# Fitting a minibinder to a charged HEAT repeat surface

How does a small protein grip a surface where greasy patches lie among acids and bases? Covering nonpolar atoms is favorable, but stripping water from a charge has a cost. That is the problem posed by our target, a HEAT repeat domain-containing protein from an unclassified Candidatus Hydrogenedentes bacterium. All structures and binding effects here come from computation rather than measurement.

Target sequence: MTKLKAYDWGGDRGLLAGIDELIVAAQADKDKLAEIEQALVGVLQSDAKLPAKEYICRKLALIGTAGCVPALGEMLCDAELSDCARFALEAIPDASADEVLRGALDEAEGVARVGIVNTLGERGDQKSVPALQELGGSSDEVLSKAARAALRKIAQSE

Starting binder sequence: DSLFEEAQARFQEVLKEKLEIKWLIFQFARYFVPPEEIEEVKEEFRRNKEKVVELYRKAAEDPEKREILIRILLQ

In silico complex, binder last:
């Protein structure tokens, strides 16, 4: 995991393949998967480079649990990190993912906010409906269109 | 060049993998689709993988967009 912290664009992709193999090998071992998850979260919370954090989010979409949700939630208001964080959160089968997405909805801005709206829609989050209805009336056309699309997707998940 | 050829090979592998295709669709929408169209375009990509191939081909013709494709596929 230490080498992953320094991974940057153009780095040794063999490092990433090695981690992928560890995850594949651990699929039948819940304790080992949890160990890998927490190691990835540790790197995610460090000064690791963006390519490393994007890779981690891709893996957490595969193996993540409630245990990584707080760390991902902290990334939602960061313009560079928000997209990869919500990709991971979208896949996590736990209600805490919805909670951090809803919590970030008012604080995030611009493209990141639109992305959070899209992810809440994709997850079918019913509790966000009042906030999304308000955003659907926004003078910001990009945000209001995204909110109305999310509402349609939430209605369809019933 | 050899990096782009490697990216093309990787693209073909990704089309076969469920989670990898989801990540690819997410990245393509992020970099190539206007924010107001993202949700609709993601749904098109999910329903019809030929639309993903079309976007890839168009992006591959632009040197600046080729660099983005290499980054996405060879991360």
């Amino acid at each position: 995991m230490t080498k992953l912290k320094a991974y940057d664009w153009g780095g040794d992709r063999g490092l990433l393949a090695g981690i992928d193999e560890l995850i594949v090998a651990a699929q039948a071992d819940k304790d080992k998967l949890a160990e890998i998850e927490q190691a990835l979260v540790g790197v995610l919370q460090s000064d690791a480079k963006l390519p490393a954090k994007e890779y981690i989010c891709r893996k957490l979409a595969l193996i993540g649990t409630a245990g990584c949700v707080p760390a991902l939630g902290e990334m939602l208001c960061d313009a560079e990190l928000s997209d990869c964080a919500r990709f991971a959160l979208e896949a996590i089968p736990d209600a805490s993912a919805d909670e951090v997405l809803r919590g970030a909805l008012d604080e995030a801005e611009g493209v990141a906010r639109v992305g959070i709206v899209n992810t809440l829609g994709e997850r079918g989050d019913q509790k966000s409906v009042p906030a999304l209805q308000e955003l659907g009336g926004s003078s910001d056309e990009v945000l209001s269109k995204a909110a109305r699309a999310a509402l349609r997707k939430i209605a369809q998940s019933e | 060049d050899s990096l782009f050829e490697e990216a093309q090979a990787r693209f073909q592998e990704v089309l076969k993998e469920k989670l990898e295709i989801k990540w690819l669709i997410f990245q393509f929408a992020r970099y190539f689709v206007p924010p107001e169209e993202i949700e609709e375009v993601k749904e098109e990509f999910r329903r019809n993988k030929e639309k993903v191939v079309e976007l890839y081909r168009k992006a591959a013709e632009d040197p600046e967009k080729r660099e983005i494709l290499i980054r996405i596929l060879l991360q």

Each variant is compared with its parent, the best design up to that point.

## The binder's second helix and its neighbors

Q: What happens with F26M and R30F, both in the second helix?

A: The pair is predicted to diminish binding. In the parent, Phe26 rests against target Asp83, Arg86 and Phe87, while Arg30 forms salt bridges with target Glu54 and Asp83. Losing a ring and a charge may be costly, but the variant cannot be placed reliably, so its contacts are unknown.

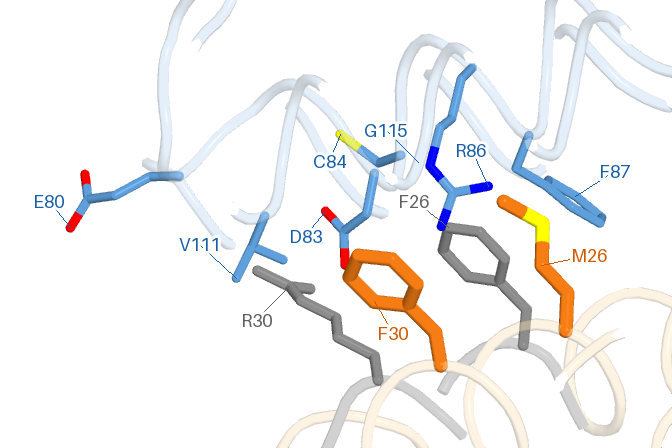
F26M and R30F near target Asp83, Arg86 and Phe87, with old side chains gray, new ones orange and target residues blue. Each close-up shows one of several predicted models, with close polar atoms joined by dashes; a bond that most other predictions lack is treated as absent in the text.

Q: What about L19Q in the second helix, with I70F in the fifth?

A: Predicted affinity holds about level, and the parent stays. Gln19 lies against target Leu62, as leucine does. Phe70 only grazes target Trp9, which Ile70 packs against. Neither original contact seems decisive here.

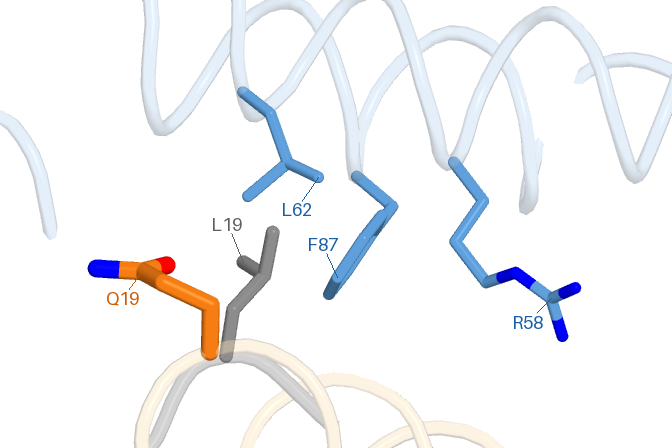
L19Q beside target Arg58, Leu62 and Phe87.

Q: How do L19F and F26W fare together?

A: The modelled interaction gets much stronger, and this variant becomes the parent. Leu19 reaches only target Leu62, whereas Phe19 also meets Arg58, Ala61 and Phe87. Trp26 keeps the old partners of Phe26 with a broader ring. The pose shifts: binder Lys22 now engages target Phe87 and Glu90, and binder Arg30 gives up its salt bridges. Fuller aromatic packing is a plausible cause, though this variant cannot divide the credit.

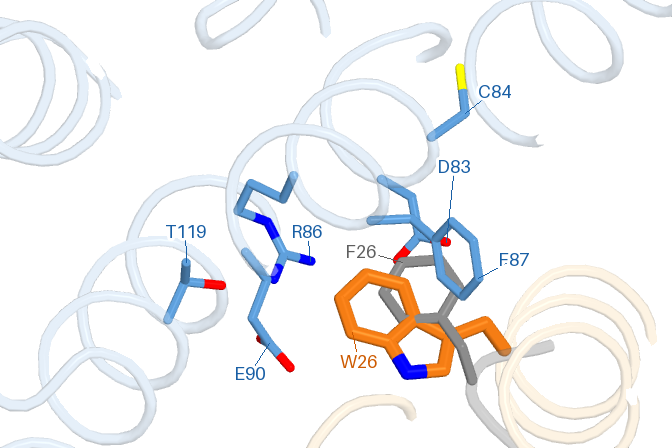
F26W among target Asp83, Arg86, Phe87 and Glu90.

## The first and third helices and the central face

Q: What follows from E6P in the first helix and E39W in the third?

A: Computed binding goes down sharply. Pro6 loses the salt bridge to target Arg13, and proline may disturb the helix. In the parent, Glu39 pairs with target Arg86, hydrogen-bonds to Asn118 and lies against Val114 and Gly115. Trp39 instead meets target Glu122 and Lys153 in a shifted pose. Either lost acid could matter.

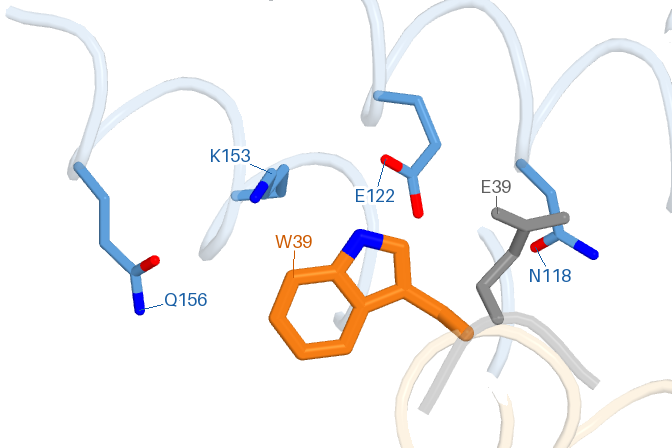
E39W near target Asn118, Glu122 and Lys153, with the old binder laid onto the new pose.

Q: What does I38A do in the third helix?

A: It is predicted to boost binding and is carried forward. Ile38 only brushes target Val111, and Ala38 has no lasting target contact. Alanine's taste for helices may help, but the contacts do not explain the gain.

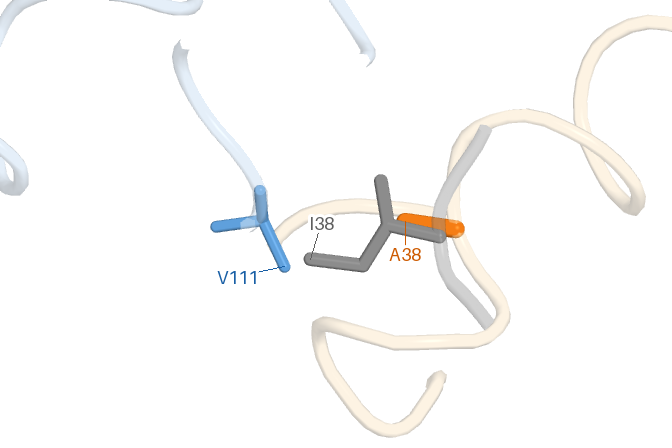
I38A next to target Val111.

Q: Suppose the first helix takes R10Q and the second takes F19V?

A: Predicted affinity falls steeply. Gln10 removes a positive charge near target Arg58, which should be harmless electrostatically. The short, branched Val19 keeps target Leu62 and Phe87 but misses Arg58 and Ala61, and binder Tyr31 loses its hold on target Glu54. Thinner packing is the likelier cause, although both positions change.

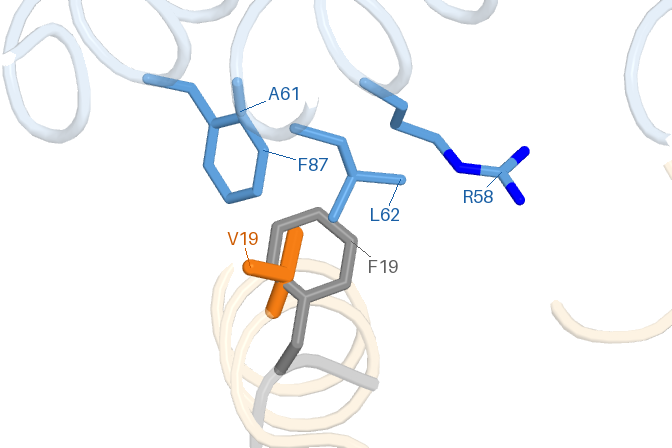
F19V facing target Arg58, Ala61, Leu62 and Phe87.

Q: And F4W in the first helix, with R46K in the third?

A: Computed binding is essentially unchanged, so neither is kept. Neither ring at position 4 touches the target steadily. Unlike Arg46, Lys46 forms a salt bridge with target Glu122, but it also approaches target Lys153, so attraction and repulsion may cancel.

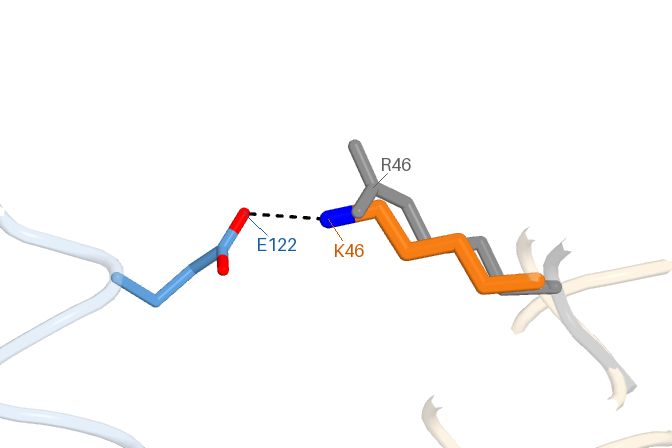
R46K beside target Glu122.

## The charged rim and the binder's tail

Q: What comes of K22D in the second helix and L74K near the tail?

A: The variant is far less likely to bind, by the model. Lys22 lays its chain on target Phe87 and pairs its tip with Glu90. Asp22, short and negative, loses the bridge and scarcely reaches the ring. Lys74 trades leucine's packing on target Arg13 for contact with Gly10 and a backbone hydrogen bond to Tyr7. Both substitutions could contribute.

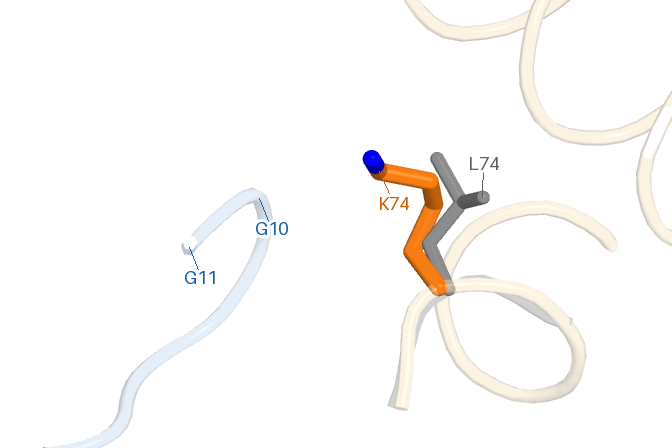
L74K near target Gly10 and Gly11, with the old binder laid onto the new pose.

Q: How does the binder respond to R30H and R46G?

A: The modelled interaction gets much weaker. Arg30 hydrogen-bonds to the backbone of target Glu80, whereas His30 bonds to target Asp83. Position 46 has no steady target contact before or after, but glycine could loosen the third helix. These contacts leave so large a loss unexplained.

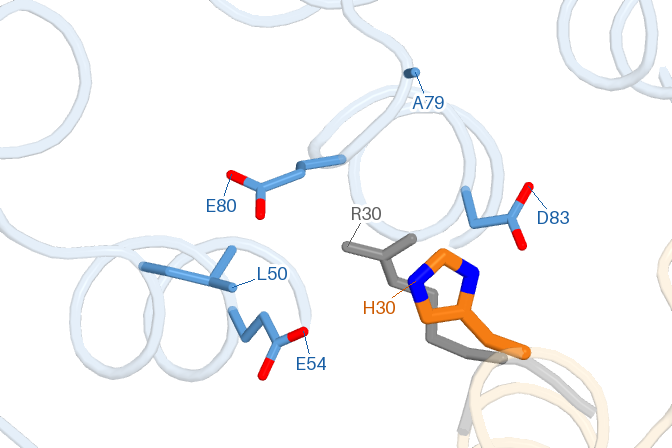
R30H near target Glu54, Glu80 and Asp83.

Q: What about I21L in the second helix and Q75N at the tail?

A: Predicted affinity rises, and both enter the parent. Position 21 makes no steady target contact in either form. Gln75 rests on target Trp9 and hydrogen-bonds to the backbone of Pro51. The shorter Asn75 keeps Trp9, packs against and bonds to target Tyr7, and makes a backbone hydrogen bond with Arg58. A snugger tail may be responsible, though Leu21 could help the fold.

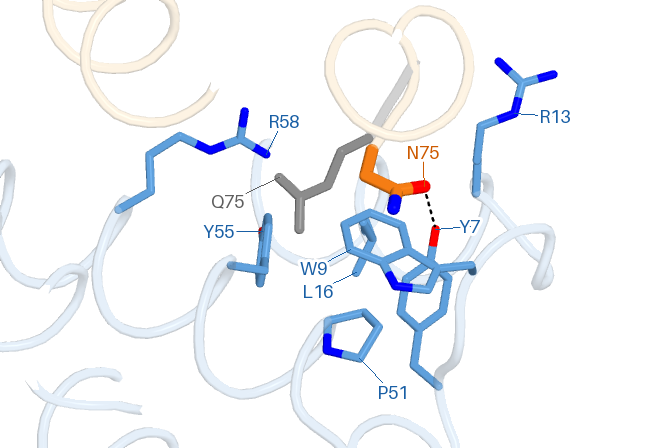
Q75N among target Tyr7, Trp9, Pro51 and Arg58.

Q: Where do Q27K in the second helix and L74M near the tail lead?

A: Computed binding goes down. Gln27 hardly contacts target Glu54, while Lys27 forms salt bridges with both Glu54 and Asp83. Met74 packs on target Arg13, as leucine does. Binder Arg10 also moves close to the like-charged target Arg58. The new bridges may not repay the cost of shedding water, but the two substitutions cannot be separated.

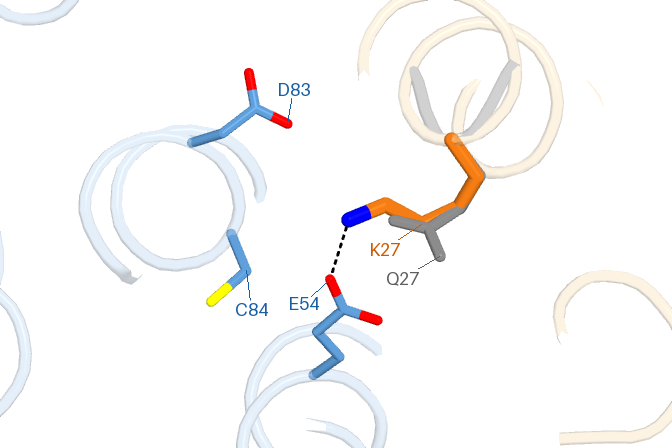
Q27K facing target Glu54 and Asp83.

## The patch around target Phe87

Q: What if the second helix takes W23F and W26F?

A: This pair is predicted to diminish binding greatly. Phe23 keeps target Arg58 and Phe87 but loses Glu54, as does binder Tyr31. Phe26 retains the partners of Trp26, target Asp83, Arg86 and Phe87. Smaller rings presumably cover this surface less fully.

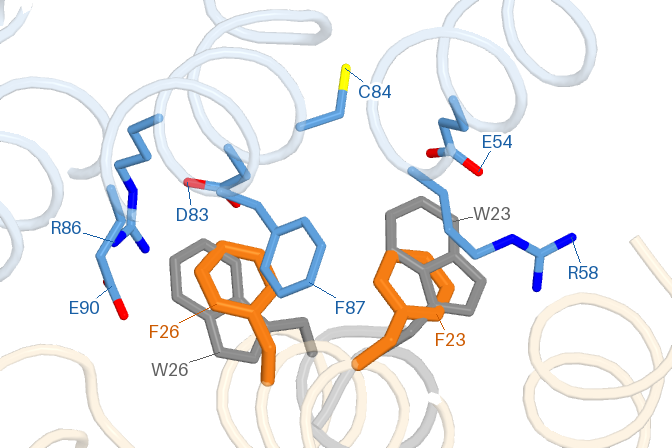
W23F and W26F against target Glu54, Arg58, Asp83, Arg86 and Phe87.

Q: What does F19W do on its own?

A: Predicted affinity falls a long way. Trp19 still touches target Ala61, Leu62 and Phe87 but loses Arg58. The double ring probably cannot sit as phenylalanine does, so more bulk need not mean better packing.

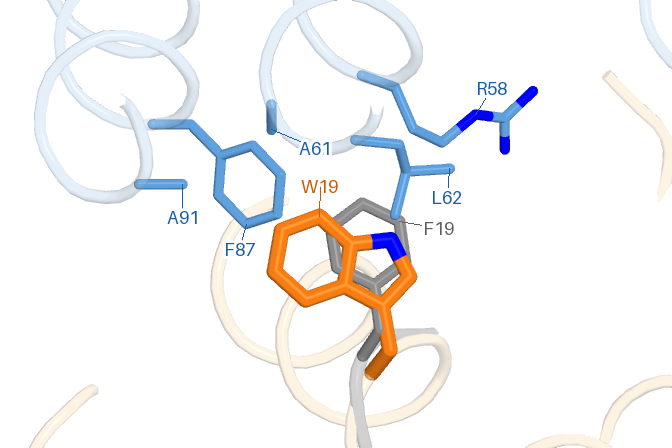
F19W beside target Arg58, Ala61, Leu62 and Phe87.

Q: And F19L on its own?

A: The modelled interaction gets weaker, though less drastically. Leu19 likewise keeps target Ala61, Leu62 and Phe87 and misses Arg58. Because this restores the starting residue alone, it shows that Phe19 contributes in this parent, perhaps by laying its flat face along the arginine.

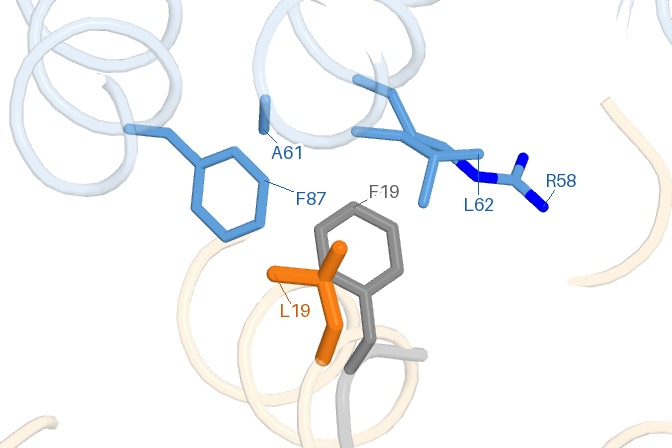
F19L beside target Arg58, Ala61, Leu62 and Phe87.

Q: How is K22P received in the second helix?

A: By the model, the variant is much less likely to bind. Pro22 still touches target Phe87 but cannot pair with Glu90. Binder Phe19 also loses target Arg58, Ala61 and Phe87. Proline lacks the backbone hydrogen a helix needs, so a local distortion may displace that ring.

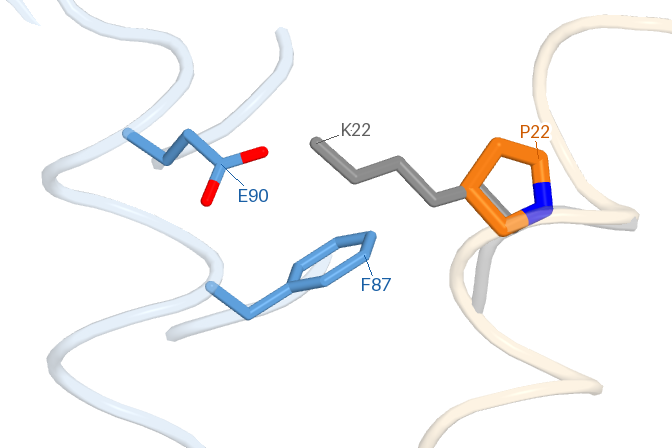
K22P near target Phe87 and Glu90.

Q: What results from F19N, with K42R in the third helix?

A: Computed binding goes down heavily. The small, polar Asn19 retains only target Leu62. Arg42 loses lysine's salt bridge to target Asp83 while remaining near the positive Arg86. Binder Lys22 also parts from target Glu90. Lost packing and poorer charge pairing probably add up.

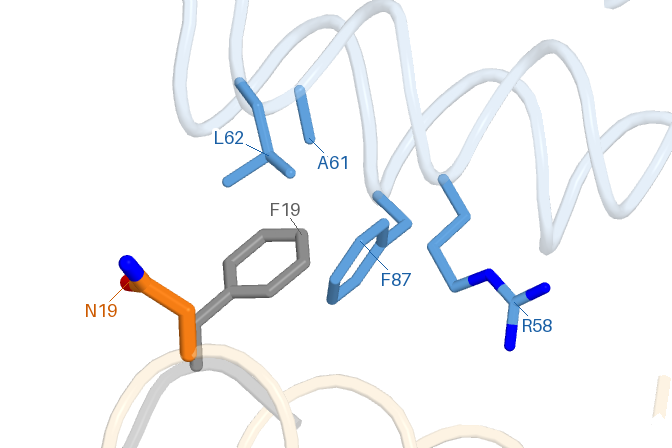
F19N facing target Arg58, Ala61, Leu62 and Phe87.

Q: How do F19I and W23F behave together?

A: Predicted affinity falls markedly. Ile19 is hydrophobic, yet it too reaches only target Leu62. Phe23 keeps target Glu54, Arg58 and Phe87, while binder Tyr31 stops packing on Glu54. The contacts point toward position 19, without clearing the smaller ring at 23.

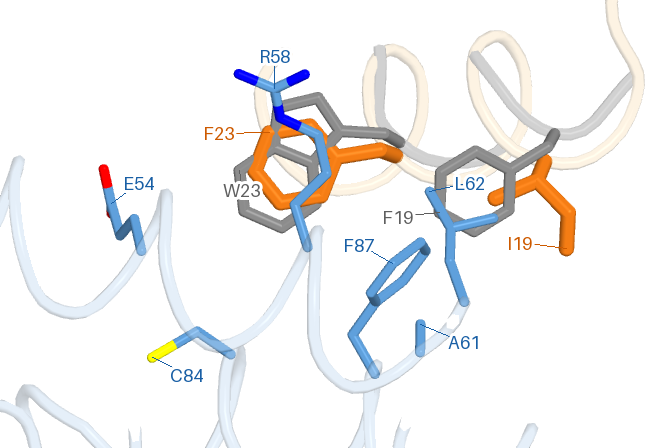
F19I and W23F near target Glu54, Arg58, Leu62 and Phe87.

## The whole interface

The best design carries L19F, I21L, F26W, I38A and Q75N. Its interface is modelled with confidence, and its predicted binding is far stronger than at the start.

Final binder sequence: DSLFEEAQARFQEVLKEKFELKWLIWQFARYFVPPEEAEEVKEEFRRNKEKVVELYRKAAEDPEKREILIRILLN

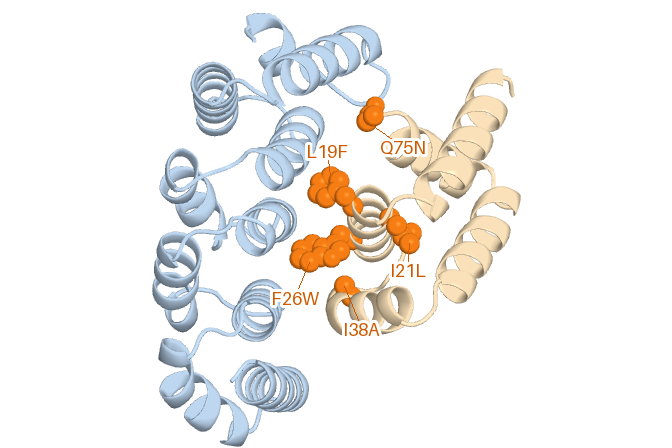
The final complex, with the target pale blue, the binder pale orange and side chains that differ from the start as orange spheres.

What does this target want? The predictions favor an aromatic stripe along the binder's second helix, gathered around target Phe87. Phenylalanine is the best supported choice at 19, where it alone among the residues tried reaches target Arg58. Tryptophans are favored at 23 and 26, though neither is tested singly.

Around that stripe, the favored design matches charges: binder Glu6 with target Arg13, Glu20 with Arg58, Lys22 with Glu90, Glu39 with Arg86 and Lys42 with Asp83. It keeps binder Arg30 and Tyr31 as hydrogen-bonding partners, a small alanine at 38, and Leu74 and Asn75 against the target's N-terminal region.

The predictions argue against resizing the ring at 19, shrinking both tryptophans or putting proline at 22, and they suggest caution with other helix breakers. Extra salt bridges bring no dependable predicted gain, so the aromatic fit comes first.